A nanobody against a phage head-tail adapter protein

A lone cysteine, following a pair of isoleucines on a beta strand, marks the site where this nanobody is modelled to meet a bacterial phage head-tail adapter protein. All structures here are computed, as is every verdict on whether a change strengthens, weakens or preserves binding; nothing is measured.

Target: MRKSRTGKMNTIICFWEYQPHKGPEPGDEEKVILYKARAEVYDPSKKDLEILNGKGTKKAVTVVIRDTRGDYIPSNKHYVEIDDYRLQGKWNIIDVRNDISENRFITIILGMIDDV

Starting nanobody: QVQLQESGGGLVQAGGSLRLSCAASGNTLSIGATGWYRQAPGKERELVASIVGFTSTYYADSVKGRFTISRDNAKNTVYLQMNSLKPEDTAVYYCAAQLPGQRYRRGGSRENYNYWGQGTQVTVSS

Residues are numbered sequentially along each chain, not by an antibody scheme. Substitutions are always in the nanobody, and each mutant is made from and compared with the working design, the best so far.

What does G32E do in CDR1, where the glycine only grazes target I33?

Result: It is computed to be strongly unfavorable, and no reliable binding pose emerges. There may be no room for a charged side chain beside this hydrophobic residue.

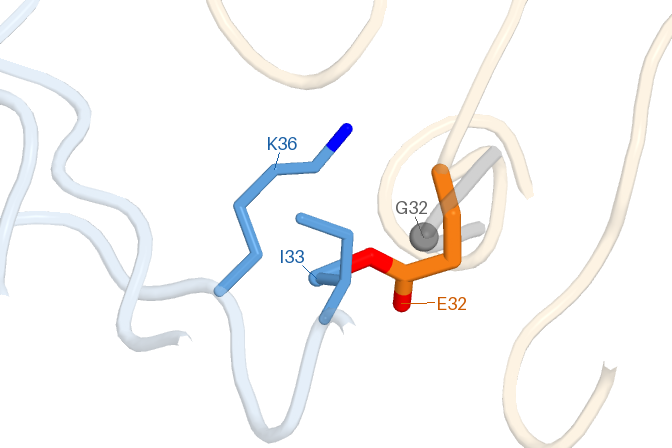
G32E near target I33 and K36, with the old side chain gray, the new one orange and target residues blue. Here and below, any dashes link polar atoms that lie close in one sampled model; the discussion ignores those that don't recur across predictions.

How does L29K fare, replacing a CDR1 leucine that rests against target I12 and K36?

Result: The prediction is strongly unfavorable, with no dependable pose. Lysine probably suits I12 poorly and brings a positive charge close to K36.

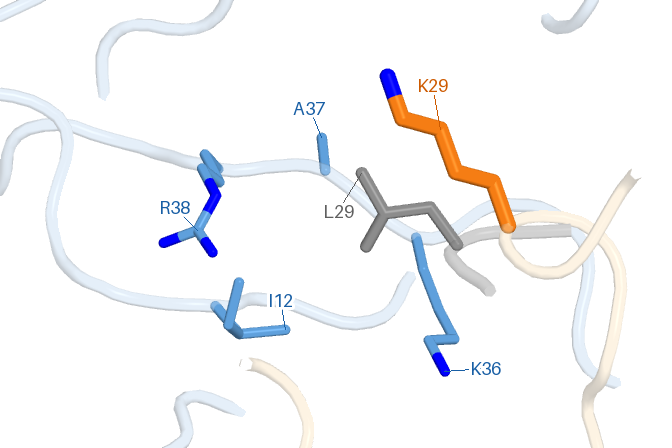
L29K with target I12, K36, A37 and R38.

What about I31F, at a CDR1 residue whose backbone hydrogen-bonds to target K36?

Result: This is computed to be strongly unfavorable, leaving the complex uncertain. A backbone bond needs no particular side chain, so the ring may instead disturb the loop's shape.

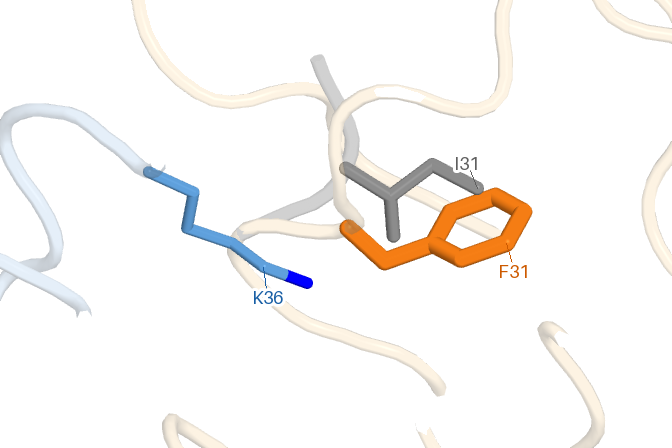
I31F overlaid on the earlier pose, beside target K36.

What follows from R105H in CDR3, where arginine hydrogen-bonds to target H21 and lies against H21 and E30?

Result: The substitution is computed to be favorable and enters the working design. The histidine only brushes target K22, but framework R71 leaves the like charge of target K36 and forms a salt bridge with target D83. The gain may come from that distant adjustment.

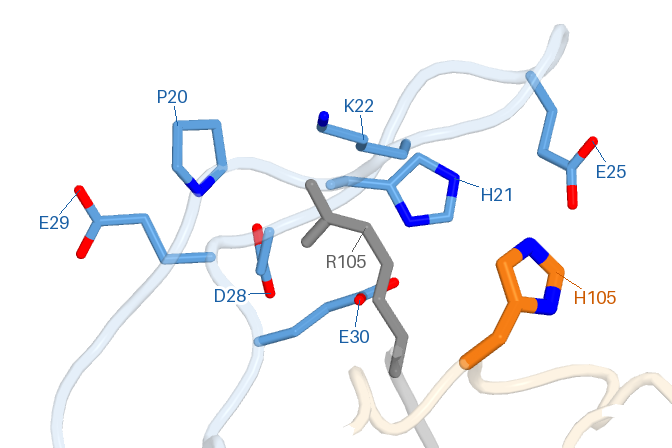
R105H with target residues including H21, K22 and E30.

How does G53S+R103Y+R106Y compare? In CDR2, G53 lightly touches target C14, I33 and E81. In CDR3, R103 hydrogen-bonds to target Q19, meets V32 and sits near the like-charged K22, while R106 now has no stable partner.

Result: The trio is computed to be strongly unfavorable and yields no trustworthy pose. Crowding at 53 or loss of the R103 hydrogen bond could contribute, but the effects cannot be separated.

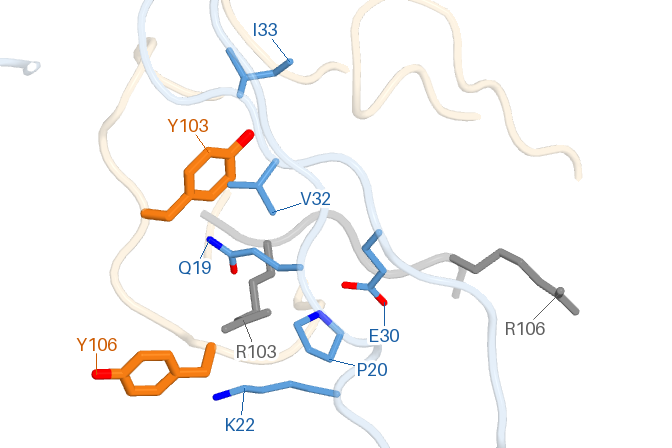
R103Y and R106Y overlaid on the earlier pose, near target Q19, K22, E30 and V32.

What happens with L29H+F54I+S56A? L29 touches target I12. In CDR2, F54 covers target I12, I13, C14, E81, I82 and D83 and bonds to E81 through its backbone, and S56 hydrogen-bonds to target K31.

Result: A strongly unfavorable change is computed, without a settled pose. Losing the broad aromatic contact is a plausible cause, though the other substitutions may share the blame.

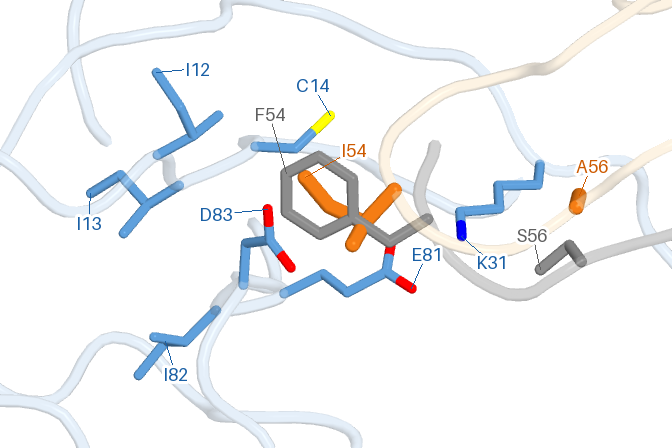
F54I and S56A with target residues including I12, C14, K31 and E81.

What is the effect of V52A, shortening a CDR2 valine that packs against target K31 and I33?

Result: It is computed to be unfavorable. Alanine keeps no lasting target contact, and new packing of framework N73 on target I12 apparently fails to make up for that.

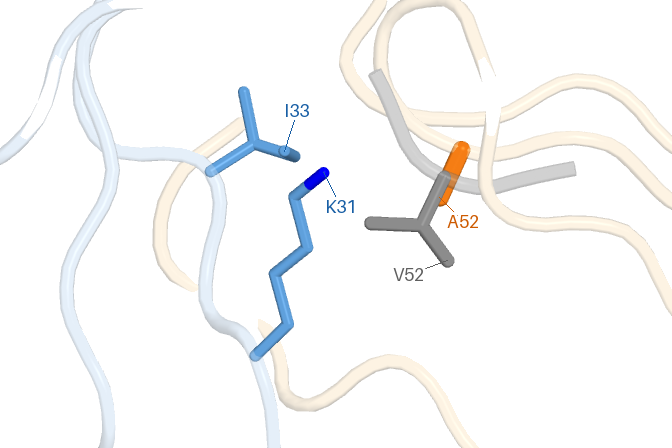
V52A beside target K31 and I33.

And S56F, which exchanges the serine hydrogen-bonded to target K31 for an aromatic ring?

Result: The computed effect is unfavorable. The ring leans on K31 alone, probably too little packing to repay the lost hydrogen bond.

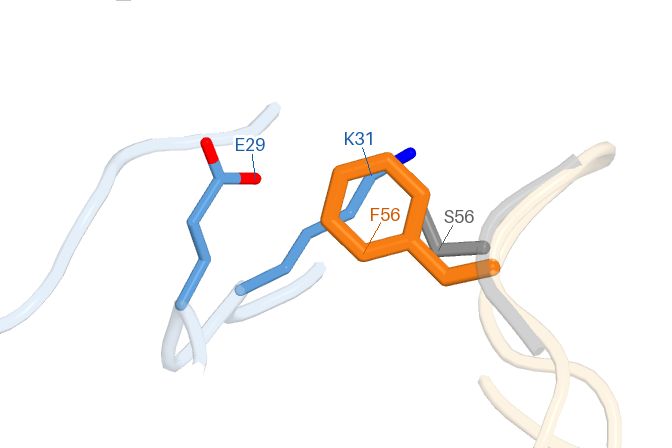
S56F beside target E29 and K31.

What does P100V do in CDR3, where proline sits against target I33?

Result: Valine is computed to be favorable and is carried forward alongside H105. It reaches both I33 and K36 of the target, and nanobody L29 regains its contact with K36, although T55 loses its backbone bond to target E81. Fuller nonpolar packing along this strand likely explains the gain.

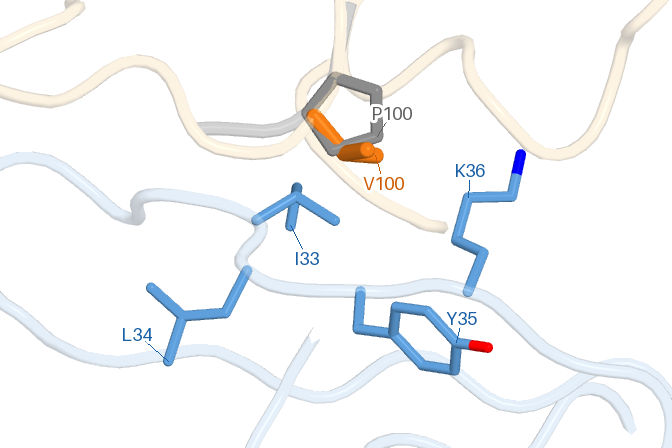
P100V with target I33, L34, Y35 and K36.

How does G53I+F54I+S56A fare? G53 skims target C14, I33 and E81, F54 spans the patch around C14, and S56 bonds to target K31.

Result: Together they are computed to be strongly unfavorable. I53 takes up target C14, E81 and D83, I54 touches only D83 and Q88, and A56 has no steady partner. Nanobody R71 trades its salt bridge for a place near target K36, and V52 loses target K31. The pattern suggests a displaced CDR2.

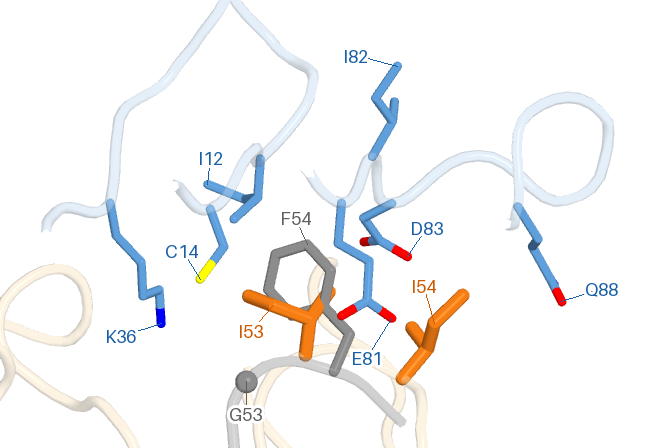
F54I and G53I with target residues including C14, E81, D83 and Q88.

What comes of G53E+S56D+V100F, given that G53 lies lightly by target C14, S56 bonds to target K31 and V100 packs against target I33 and K36?

Result: The combination is computed to be strongly unfavorable. Yet E53 forms a salt bridge with target K36 and a backbone bond to K31, D56 pairs with K31, and F100 lies along I33, L34 and Y35. Nanobody L29 loses K36. The new charge pairs may not repay the cost of fitting larger residues at 53 and 100.

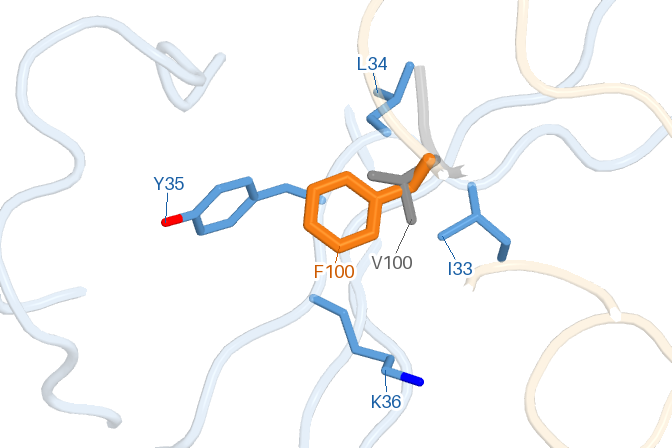
V100F with target I33, L34, Y35 and K36.

What does S56F do with V100 present, again replacing the serine bonded to target K31?

Result: This time it is computed to be about neutral, and the working design keeps serine. The ring reaches target W16 and E81 as well as K31, and T55 recovers its backbone bond to E81, while V52 loses K31. These gains and losses seem to cancel.

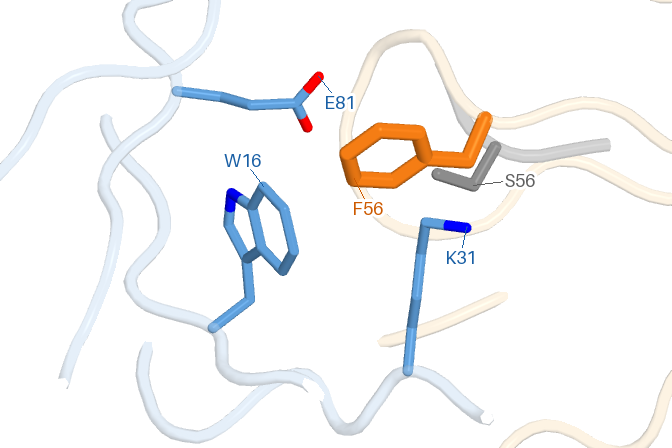
S56F with target W16, K31 and E81.

What about I31Y+G32S+V100I, where the I31 backbone bonds to target K36, G32 grazes target I33 and V100 contacts both?

Result: Computation finds the set strongly unfavorable and gives no credible pose. All three add bulk near the same strand, and the CDR1 substitutions echo the earlier losses at 31 and 32, but none is isolated here.

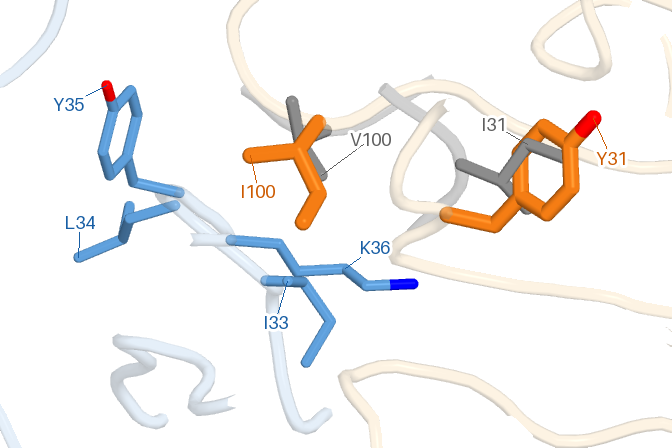
V100I and I31Y overlaid on the earlier pose, along target I33 to K36.

How does G53F behave alone, at the glycine that just reaches target C14, I33 and E81?

Result: It is computed to be strongly unfavorable. The ring packs on target E81, but nanobody F54 and T55 lose hydrogen bonds to that residue, V52 loses target K31, and R71 sits near target K36. Glycine probably lets CDR2 lie close, which fits every replacement tried here.

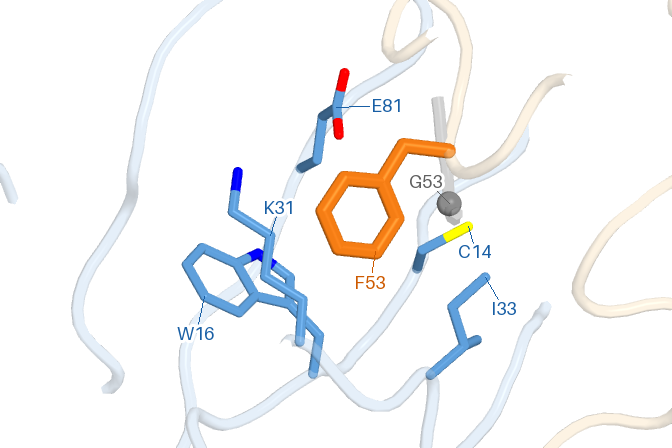
G53F with target C14, W16, K31, I33 and E81.

What does H105K change, now that the histidine rests on target E30?

Result: Predicted binding is essentially unchanged, and histidine stays. Lysine merely brushes target V32 and makes no salt bridge with E30, so its charge seems to go unused.

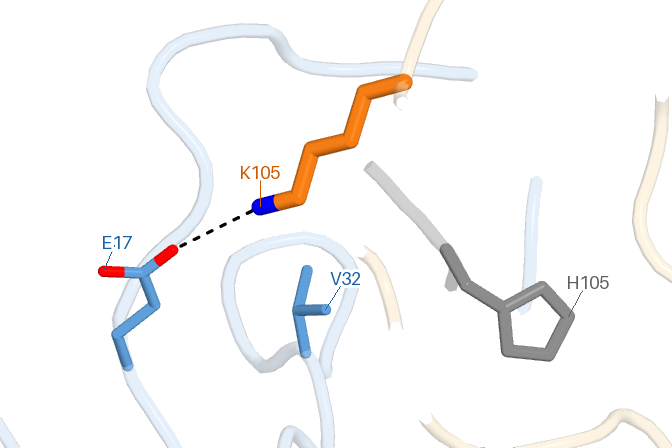
H105K near target E17 and V32, with the old binder overlaid on the new pose.

How does V52A+S56F+H105R perform? V52 packs against target K31 and I33, S56 bonds to K31, and H105 touches target E30.

Result: The three together are computed to be favorable and join V100 in the working design. A52 keeps I33, F56 spreads over target W16, K31, I33 and E81, and T55 regains its backbone bond to E81. R105 forms a salt bridge with E30 and a hydrogen bond to the backbone of target K22. Neither CDR2 substitution helped alone, and arginine earlier did worse than histidine. Alanine may make room for the ring, but no single substitution can be credited.

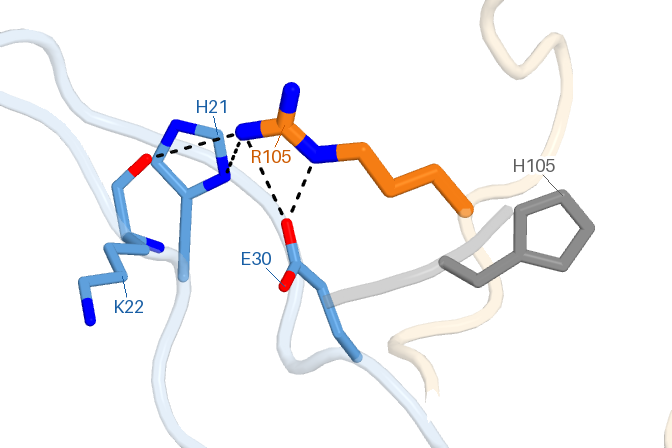
H105R near target H21, K22 and E30, with the old binder overlaid on the new pose.

What happens with I31Q+F54I+V100F, where the I31 backbone bonds to target K36, F54 covers the patch around target C14, and V100 touches target I33 and K36?

Result: This mutant is computed to be strongly unfavorable, with no convincing pose. Each position has figured in earlier losses, so the cause may be shared.

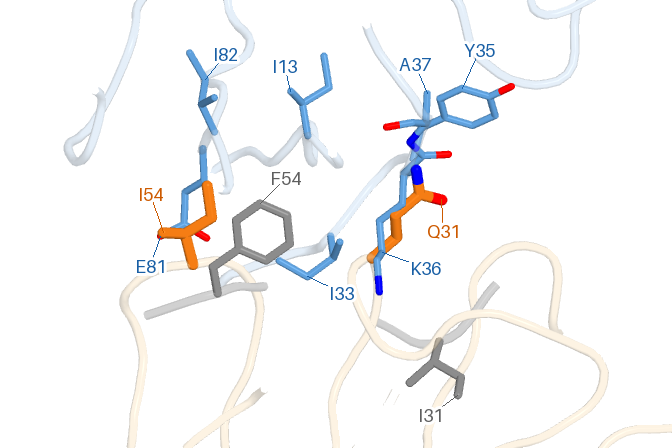
F54I and I31Q overlaid on the earlier pose, near target residues including I13, K36 and E81.

The best design overall differs from the start by V52A+S56F+P100V, with arginine restored at 105. It has a confidently modelled interface and is predicted to bind far better than the starting nanobody.

Final nanobody: QVQLQESGGGLVQAGGSLRLSCAASGNTLSIGATGWYRQAPGKERELVASIAGFTFTYYADSVKGRFTISRDNAKNTVYLQMNSLKPEDTAVYYCAAQLVGQRYRRGGSRENYNYWGQGTQVTVSS

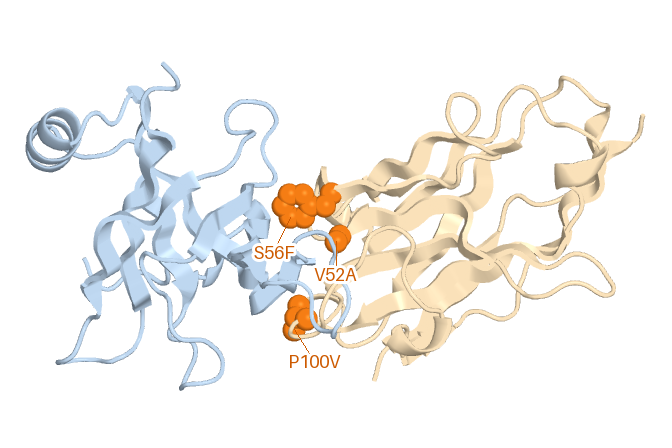
The whole final complex, with the target pale blue, the nanobody pale orange and the side chains that differ from the start as orange spheres.

What does this target want from a binder? The predictions favor nonpolar cover on its strands: an aromatic F54 over target I12, C14 and I82, leucine at 29 against I12 and K36, and a compact valine at 100 against I33 and K36. A second ring at 56, over target W16 and K31, is favored only in the company of A52 and R105.

Around that core, the models keep hydrogen bonds from nanobody F54 and T55 to target E81, from N73 to D83 and from I31 to K36, with G101 and Y104 pairing backbone to backbone with target I33 and K31. Arginines meet the target's acids, R71 at D83 and both R103 and R105 at E30, although the preference at 105 depends on context.

The predictions argue against replacing the glycines at 32 and 53, placing a ring at 31, or putting lysine at 29 near target K36. Isoleucine at 54 and residues larger than valine at 100 also appear only in unfavorable mutants, though never on their own.